Side-chain changes in a minibinder against bacterial glutamyl-tRNA amidotransferase

The helical surface considered here, on bacterial glutamyl-tRNA amidotransferase, mixes acidic, basic and nonpolar side chains at close spacing. A binder has to cover the nonpolar patches while leaving each charged group either a partner or access to water. All structures and outcomes described below are computed predictions, and none comes from an experiment.

Target sequence: MSILTQLEQDIKEAMKARQEARLGAVRLIKSTVKNKEIELIRPLSEAEFFDVLSSMGKQRRDSIEQFEKANRMDLVAKEKSELEIIESYLPKRLSDEELTAVIEKTIQATGAKGAKDMGVVMKALKAETSGRVDGKTLADRVKSHLS

Starting binder, 65 residues: SRALRRLRRDLRKFFRLFRNYMKDAEEDGYDSEGGRERVLKQFKFEFERFIVLQLRKIKEEEEKQ

Folding the sequences together gives this model.
């Protein structure tokens, strides 16, 4: 079942259950995926879907911080509700041990030797790490392993 | 200027995103009598998010100069 078809089914289920917050959040996820597929002129991969969700999650965490500073706790509550729904579509986070293992495996598989090979390693890691680790954390760890 | 071109590009993306949202909401027909109000309330919330995040970007850029 495609990503868009699954999202459409989830929207129908949320409508039946009269879950307004979930309905709004999942419609937004679907719209974001559709926009991305238009840009790419192809369906998203699962890894790309997780990238979209991670980006949406970061936006909500950032806006929560700003709305808290402005004492807009009504908007904070709404953002937290959307964030929870977005995170329900993401896979389980990688532990430190799992992250180390996948980085070492990928460095061996690509033959990477140093910092110049960073791009090749990061590209090869995408499928196993999307949505499971912060991108900066991943990049820092890979750079450390290649030094 | 690059800053205004970036804002214009981000605005276009925001409105395209919401246009798709509106189209899906119309096709689904969840509650056609209340649906327009719910869609407008969602737009307001999403635009508030867009604005606050854009203002944060501007502040961060100013701090780097």
């Amino acid at each position: 079942m495609s990503i868009l078809t699954q999202l459409e089914q989830d929207i129908k289920e949320a409508m039946k259950a009269r879950q307004e917050a979930r309905l709004g959040a999942v419609r937004l996820i679907k719209s974001t995926v559709k926009n991305k597929e238009i840009e790419l002129i192809r369906p998203l991969s699962e890894a790309e879907f997780f990238d979209v969700l991670s980006s949406m999650g970061k936006q909500r965490r950032d806006s929560i911080e700003q709305f808290e500073k402005a004492n807009r706790m009504d908007l904070v509550a709404k953002e937290k509700s959307e964030l929870e729904i977005i995170e329900s579509y993401l896979p389980k986070r990688l532990s430190d041990e799992e992250l180390t293992a996948v980085i070492e495996k990928t460095i061996q598989a690509t033959g990477a030797k140093g910092a110049k090979d960073m791009g090749v390693v990061m590209k090869a890691l995408k499928a196993e790490t999307s949505g499971r680790v912060d991108g900066k954390t991943l990049a820092d760890r890979v750079k450390s392993h290649l030094s | 200027s690059r800053a205004l071109r970036r804002l214009r590009r981000d605005l276009r993306k925001f409105f395209r995103l919401f246009r798709n949202y509106m189209k899906d909401a119309e096709e689904d027909g969840y509650d056609s009598e209340g649906g327009r109000e719910r869609v407008l309330k969602q737009f307001k919330f999403e635009f508030e998010r867009f604005i606050v995040l854009q203002l944060r970007k501007i502040k961060e850029e100013e701090e780097k100069q």

The binder meets the target with two helices joined by a loop. Its first helix lies along target Arg27, Ser31 and Asn35, and its second crosses target Glu82, Arg60 and Ser63. Each round makes one change to the working design, the best sequence so far, and is judged against it.

Round 1 makes R38K in the binder's second helix, and the ranking stays about the same. Lysine, like arginine, rests against target Glu20 and forms a salt bridge with it, so either cation appears to serve. Binder Tyr30 also gains contacts with target Glu20 and Arg27, without evident benefit. The starting sequence remains the working design.

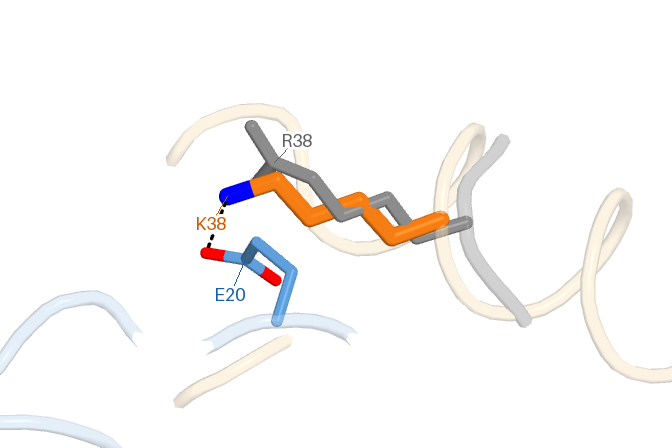
R38K beside target Glu20, with the old side chain in gray, the new one in orange and the target in blue. Dashes in these pictures mark polar contacts in a single prediction; some don't hold up in repeat predictions, and the text doesn't count them.

In round 2, A25I has little predicted effect on binding. Alanine in the first helix already touches target Arg27, and the bulkier isoleucine reaches no further partner. Alanine stays.

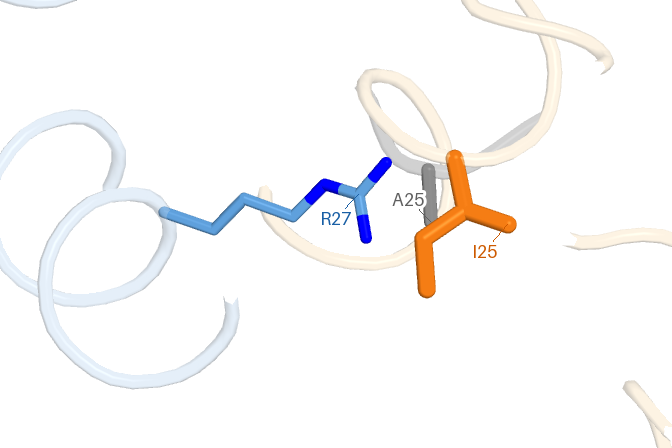
A25I next to target Arg27.

Round 3, L53E, is predicted to weaken binding. In the second helix, leucine lies against target Gln59, Asp62 and Ser63, whereas glutamate offers only a hydrogen bond to Gln59. Binder Val52 and Arg56 also lose their packing against target Ser63 and Asp62, respectively. The likely cost is the exchange of a close-fitting nonpolar group for a charged one that prefers water, and the change is dropped.

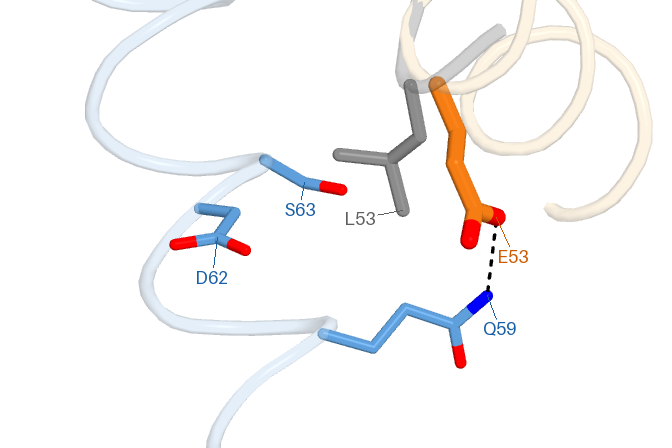
L53E with target Gln59, Asp62 and Ser63.

The charge reversal R38E, in round 4, ranks about level with the working design and is not kept. The salt bridge to target Glu20 disappears, and the new glutamate only grazes that residue. This ion pair therefore seems to contribute little, as is common for charges that water can readily solvate.

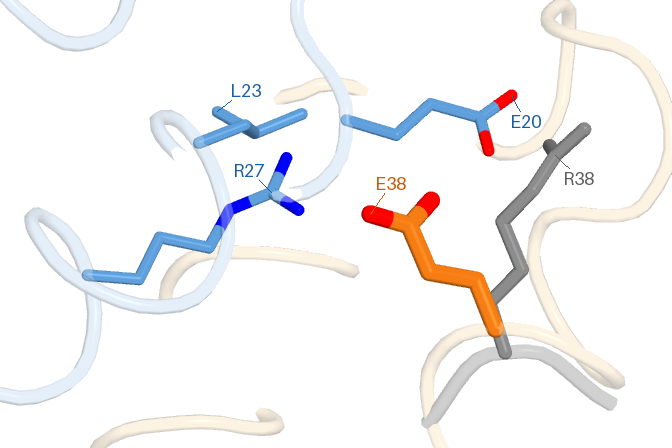
R38E with target Glu20, Leu23 and Arg27.

Round 5 introduces N20W, which is expected neither to help nor to hurt. Tryptophan preserves this first-helix position's contact with target Ser31 and hydrogen bond to Asn35, and extends to target Lys34 and Ile38. Meanwhile, binder Leu17 loses its backbone hydrogen bond to target Ser31. The broader coverage brings no evident advantage, so asparagine remains.

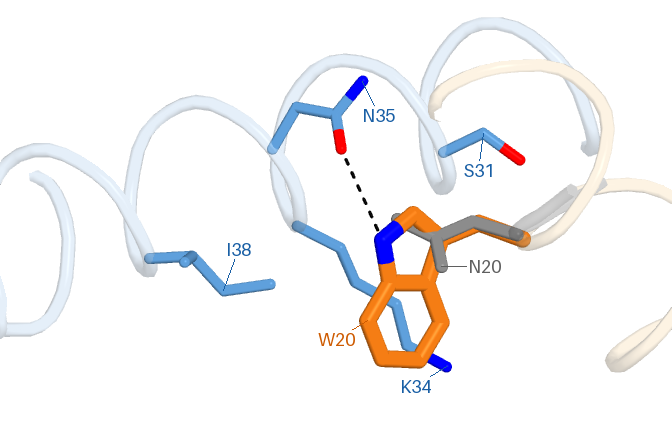
N20W among target Ser31, Lys34, Asn35 and Ile38.

With D24S in round 6, the ranking hardly moves. Aspartate in the first helix forms salt bridges with target Lys30 and Lys34, while serine scarcely reaches target Arg27 and Lys30. Binder Asn20 also slips off target Ser31. The contacts do not explain why these losses are tolerated, and the working design keeps aspartate.

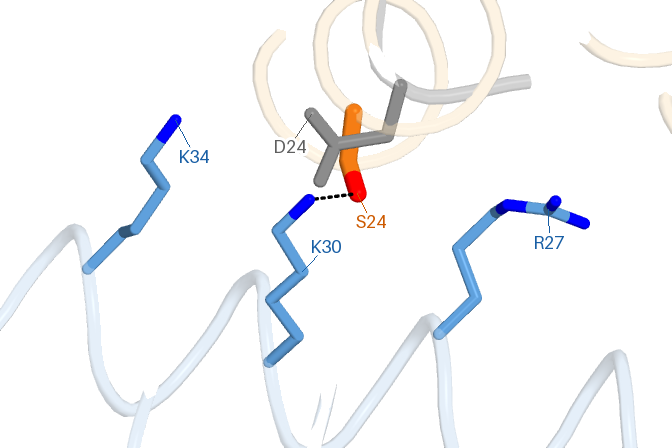
D24S with target Arg27, Lys30 and Lys34.

Round 7, L17I, is predicted to strengthen binding. Leucine in the first helix sits against target Leu28, Ser31 and Thr32; isoleucine covers Ser31, Thr32 and Asn35. Its binder neighbors adjust: Arg16 trades packing for a hydrogen bond with target Asn35, Asn20 moves its hydrogen bond from Asn35 to the backbone of target Ser31, and Asp24 meets target Arg27. Isoleucine branches closer to the backbone, and that shape may seat the helix better against these small polar residues. Ile17 enters the working design.

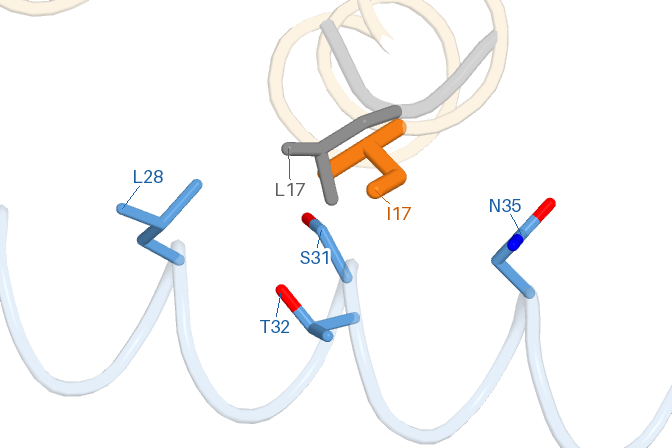
L17I with target Leu28, Ser31, Thr32 and Asn35.

In round 8, E48K leaves predicted binding essentially unchanged. Glutamate in the second helix pairs with target Arg72, and lysine puts a like charge there instead. The new contacts of binder Asn20 and Asp24 also lapse. Flexible side chains and screening by water may soften the repulsion. Glutamate is retained.

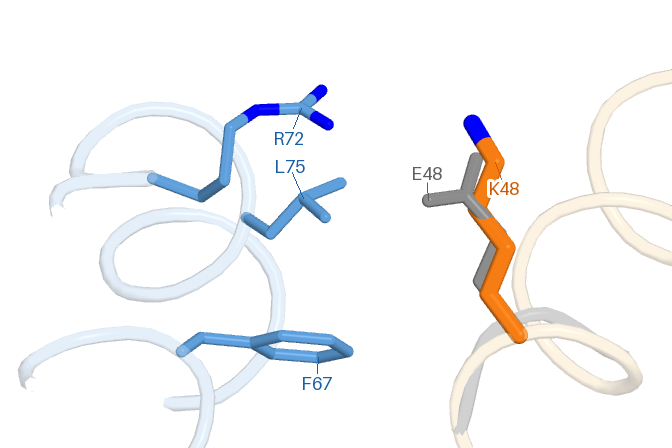
E48K near target Phe67, Arg72 and Leu75.

L53K, in round 9, ranks lower and is discarded. Leucine contacts target Asp62 and Ser63 in the working design, but lysine merely brushes Gln59 and forms no salt bridge with Asp62. Other contacts along the second helix rearrange, including loss of the pairing between binder Glu48 and target Arg72. Since both charges fare worse at position 53, lost nonpolar packing is a more plausible cause than the sign of the charge.

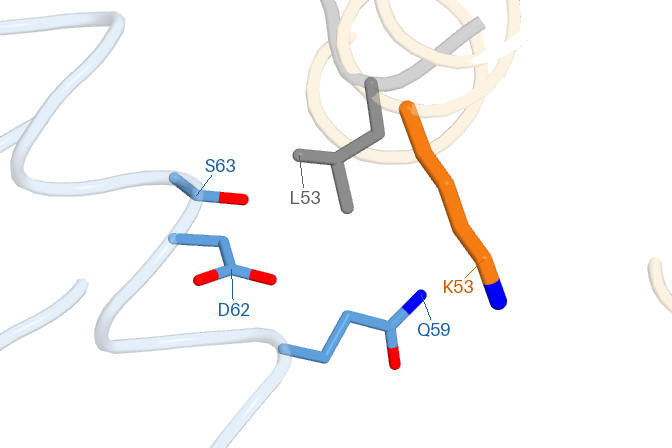
L53K with target Gln59, Asp62 and Ser63.

Round 10 makes Y30F in the binder's loop, with no appreciable shift in rank. Tyrosine leans on target Leu23, whereas phenylalanine makes only glancing contact with Leu23 and Arg27. The salt bridge from binder Arg38 to target Glu20 is also lost, again at no clear cost. Tyrosine stays, although its hydroxyl appears dispensable.

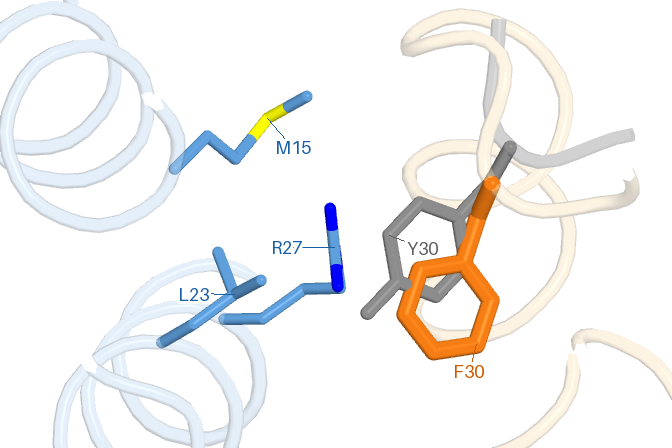
Y30F with target Met15, Leu23 and Arg27.

Round 11 brings Q42K, which is expected to help. Glutamine in the second helix hydrogen-bonds to target Glu82. Lysine makes this a salt bridge and also lies against target Gly24 and Leu28, while binder Glu46 gains a salt bridge to target Arg60. Lysine probably suits the spot because its hydrocarbon stem covers nonpolar surface as its charged tip reaches the acid. The working design now carries Ile17 and Lys42.

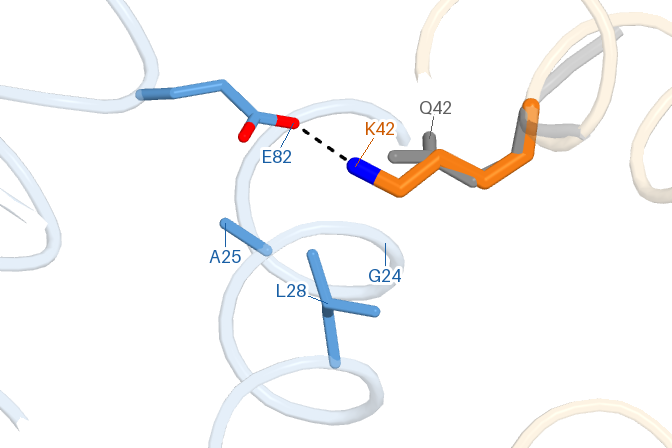
Q42K with target Gly24, Ala25, Leu28 and Glu82.

In round 12, E46D ranks about the same and is set aside. The shorter acid gives up glutamate's contact with target Leu28 and its salt bridge to Arg60, yet stays near the like charge of target Glu82. This suggests that the Arg60 pairing is not the main source of the preceding gain.

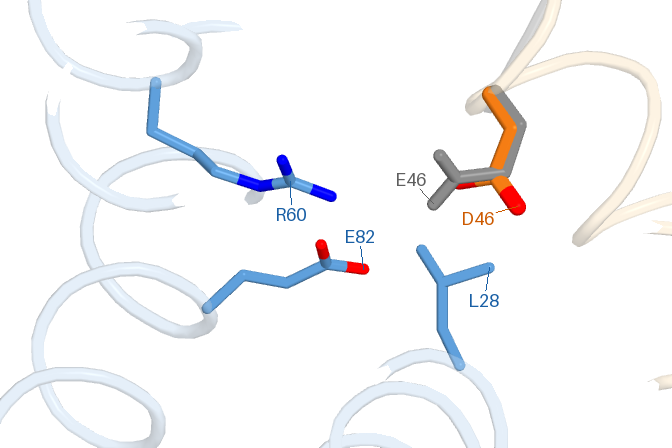
E46D with target Leu28, Arg60 and Glu82.

F45H, in round 13, is predicted to be roughly neutral. Phenylalanine in the second helix spreads across target Leu75, Lys78, Glu79 and Glu82. Histidine keeps the Lys78 contact and hydrogen-bonds to the glutamates, so polar interactions may compensate for reduced packing. Phenylalanine remains.

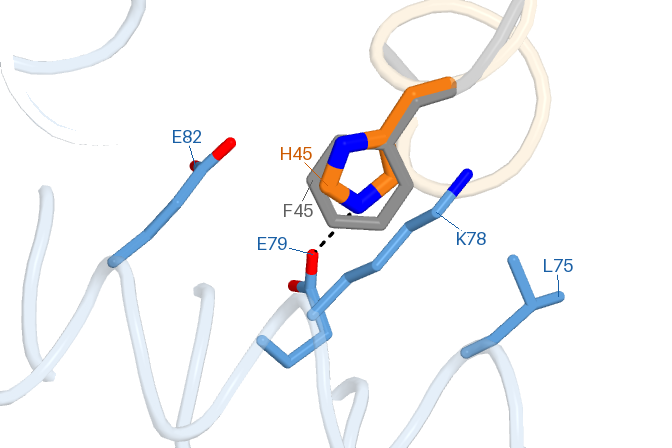
F45H against target Leu75, Lys78, Glu79 and Glu82.

Round 14 tries K23L, and the rank holds steady. Neither lysine nor leucine makes lasting contact with the target from this first-helix position, which probably accounts for the indifference. The change is not adopted.

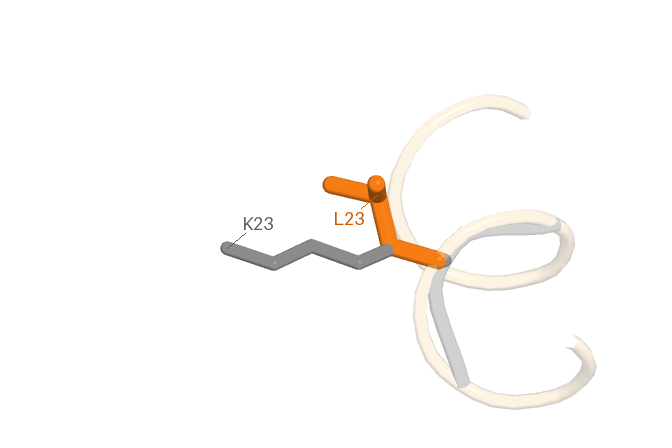
K23L, with no target residue near enough to be shown.

In round 15, N20L makes little difference to predicted binding. Asparagine's hydrogen bond to the backbone of target Ser31 gives way to leucine packing across target Ser31, Lys34, Asn35 and Ile38. As with tryptophan, reaching more of this surface earns nothing clear, and asparagine is kept.

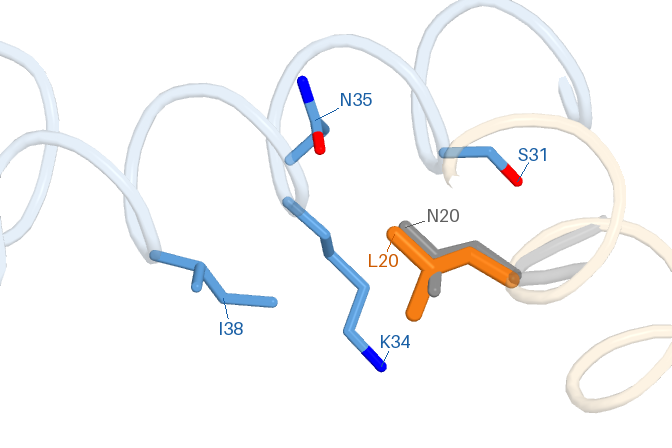
N20L among target Ser31, Lys34, Asn35 and Ile38.

Round 16 repeats R38K, now alongside binder Ile17 and Lys42, and it again ranks about level. Lysine reproduces arginine's packing and salt bridge with target Glu20, consistent with a tolerant position. The working design retains arginine.

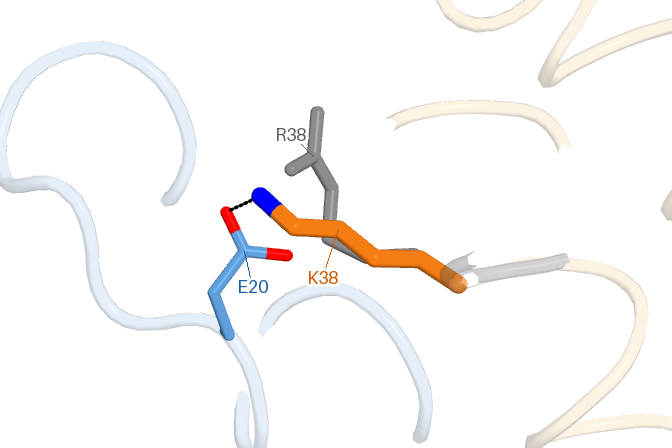
R38K next to target Glu20.

K59R, in round 17, is expected to leave binding much as it is. Lysine, late in the second helix, has no persistent target partner, while arginine reaches target Gln66 with a hydrogen bond. Such a peripheral bond may do little more than replace one to water. Lysine stays.

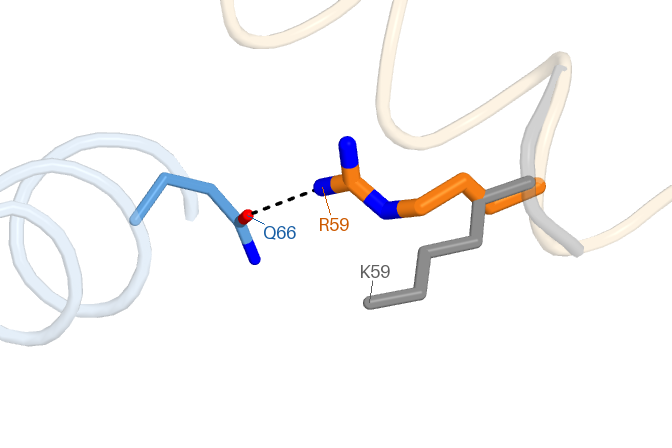
K59R beside target Gln66.

In round 18, R56K ranks neither clearly higher nor lower. Arginine in the second helix rests on target Gln66, and lysine touches both Gln66 and Asp62. The two long cations appear interchangeable here, and the change is not carried forward.

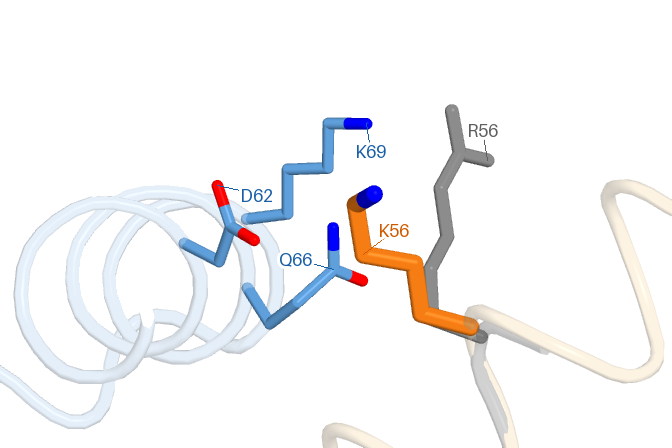
R56K with target Asp62, Gln66 and Lys69.

Round 19 makes E48D, with no notable predicted effect. Aspartate loses the salt bridge to target Arg72 and only skims Phe67 and Leu75. Together with E48K, this suggests that the pairing matters little. The working design is unchanged.

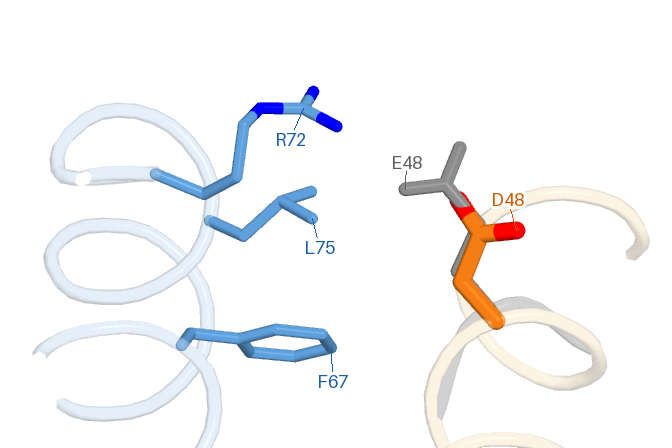
E48D near target Phe67, Arg72 and Leu75.

The best design overall is the starting binder with L17I and Q42K. It ranks far higher than the start, and its interface is predicted with confidence.

Final sequence: SRALRRLRRDLRKFFRIFRNYMKDAEEDGYDSEGGRERVLKKFKFEFERFIVLQLRKIKEEEEKQ

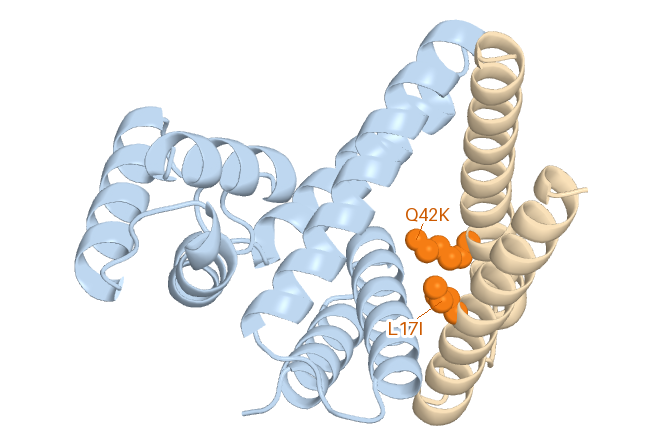
The whole final complex, with the target in pale blue, the binder in pale orange, and binder Ile17 and Lys42 as orange spheres.

The predictions favor close side-chain fit at binder positions 17, 42 and 53. Position 17 does better with isoleucine than leucine against target Ser31, Thr32 and Asn35. Position 42 favors lysine, a long cation that covers target Gly24 and Leu28 while pairing with Glu82. Position 53 favors nonpolar leucine against target Gln59, Asp62 and Ser63, polar though those residues are.

The modelled interface also includes binder Tyr21 over target Gly24, Arg27 and Leu28, binder Asp28 paired with target Arg27, binder Arg49 paired with target Glu79 and Glu82, and binder Val52 against target Ser63, Gln66 and Phe67. These positions are never varied, so their needs remain untested. At binder position 45, either a phenylalanine or a histidine ring is accommodated.

The clearest thing to avoid, according to the predictions, is a charge of either sign at binder position 53. Extra bulk at positions 20 and 25 brings no expected gain, and the salt bridges from positions 24, 38, 46 and 48 can each be lost singly with little predicted cost. On this surface, the predictions favor side chains whose shape fits the site over those that simply add contacts.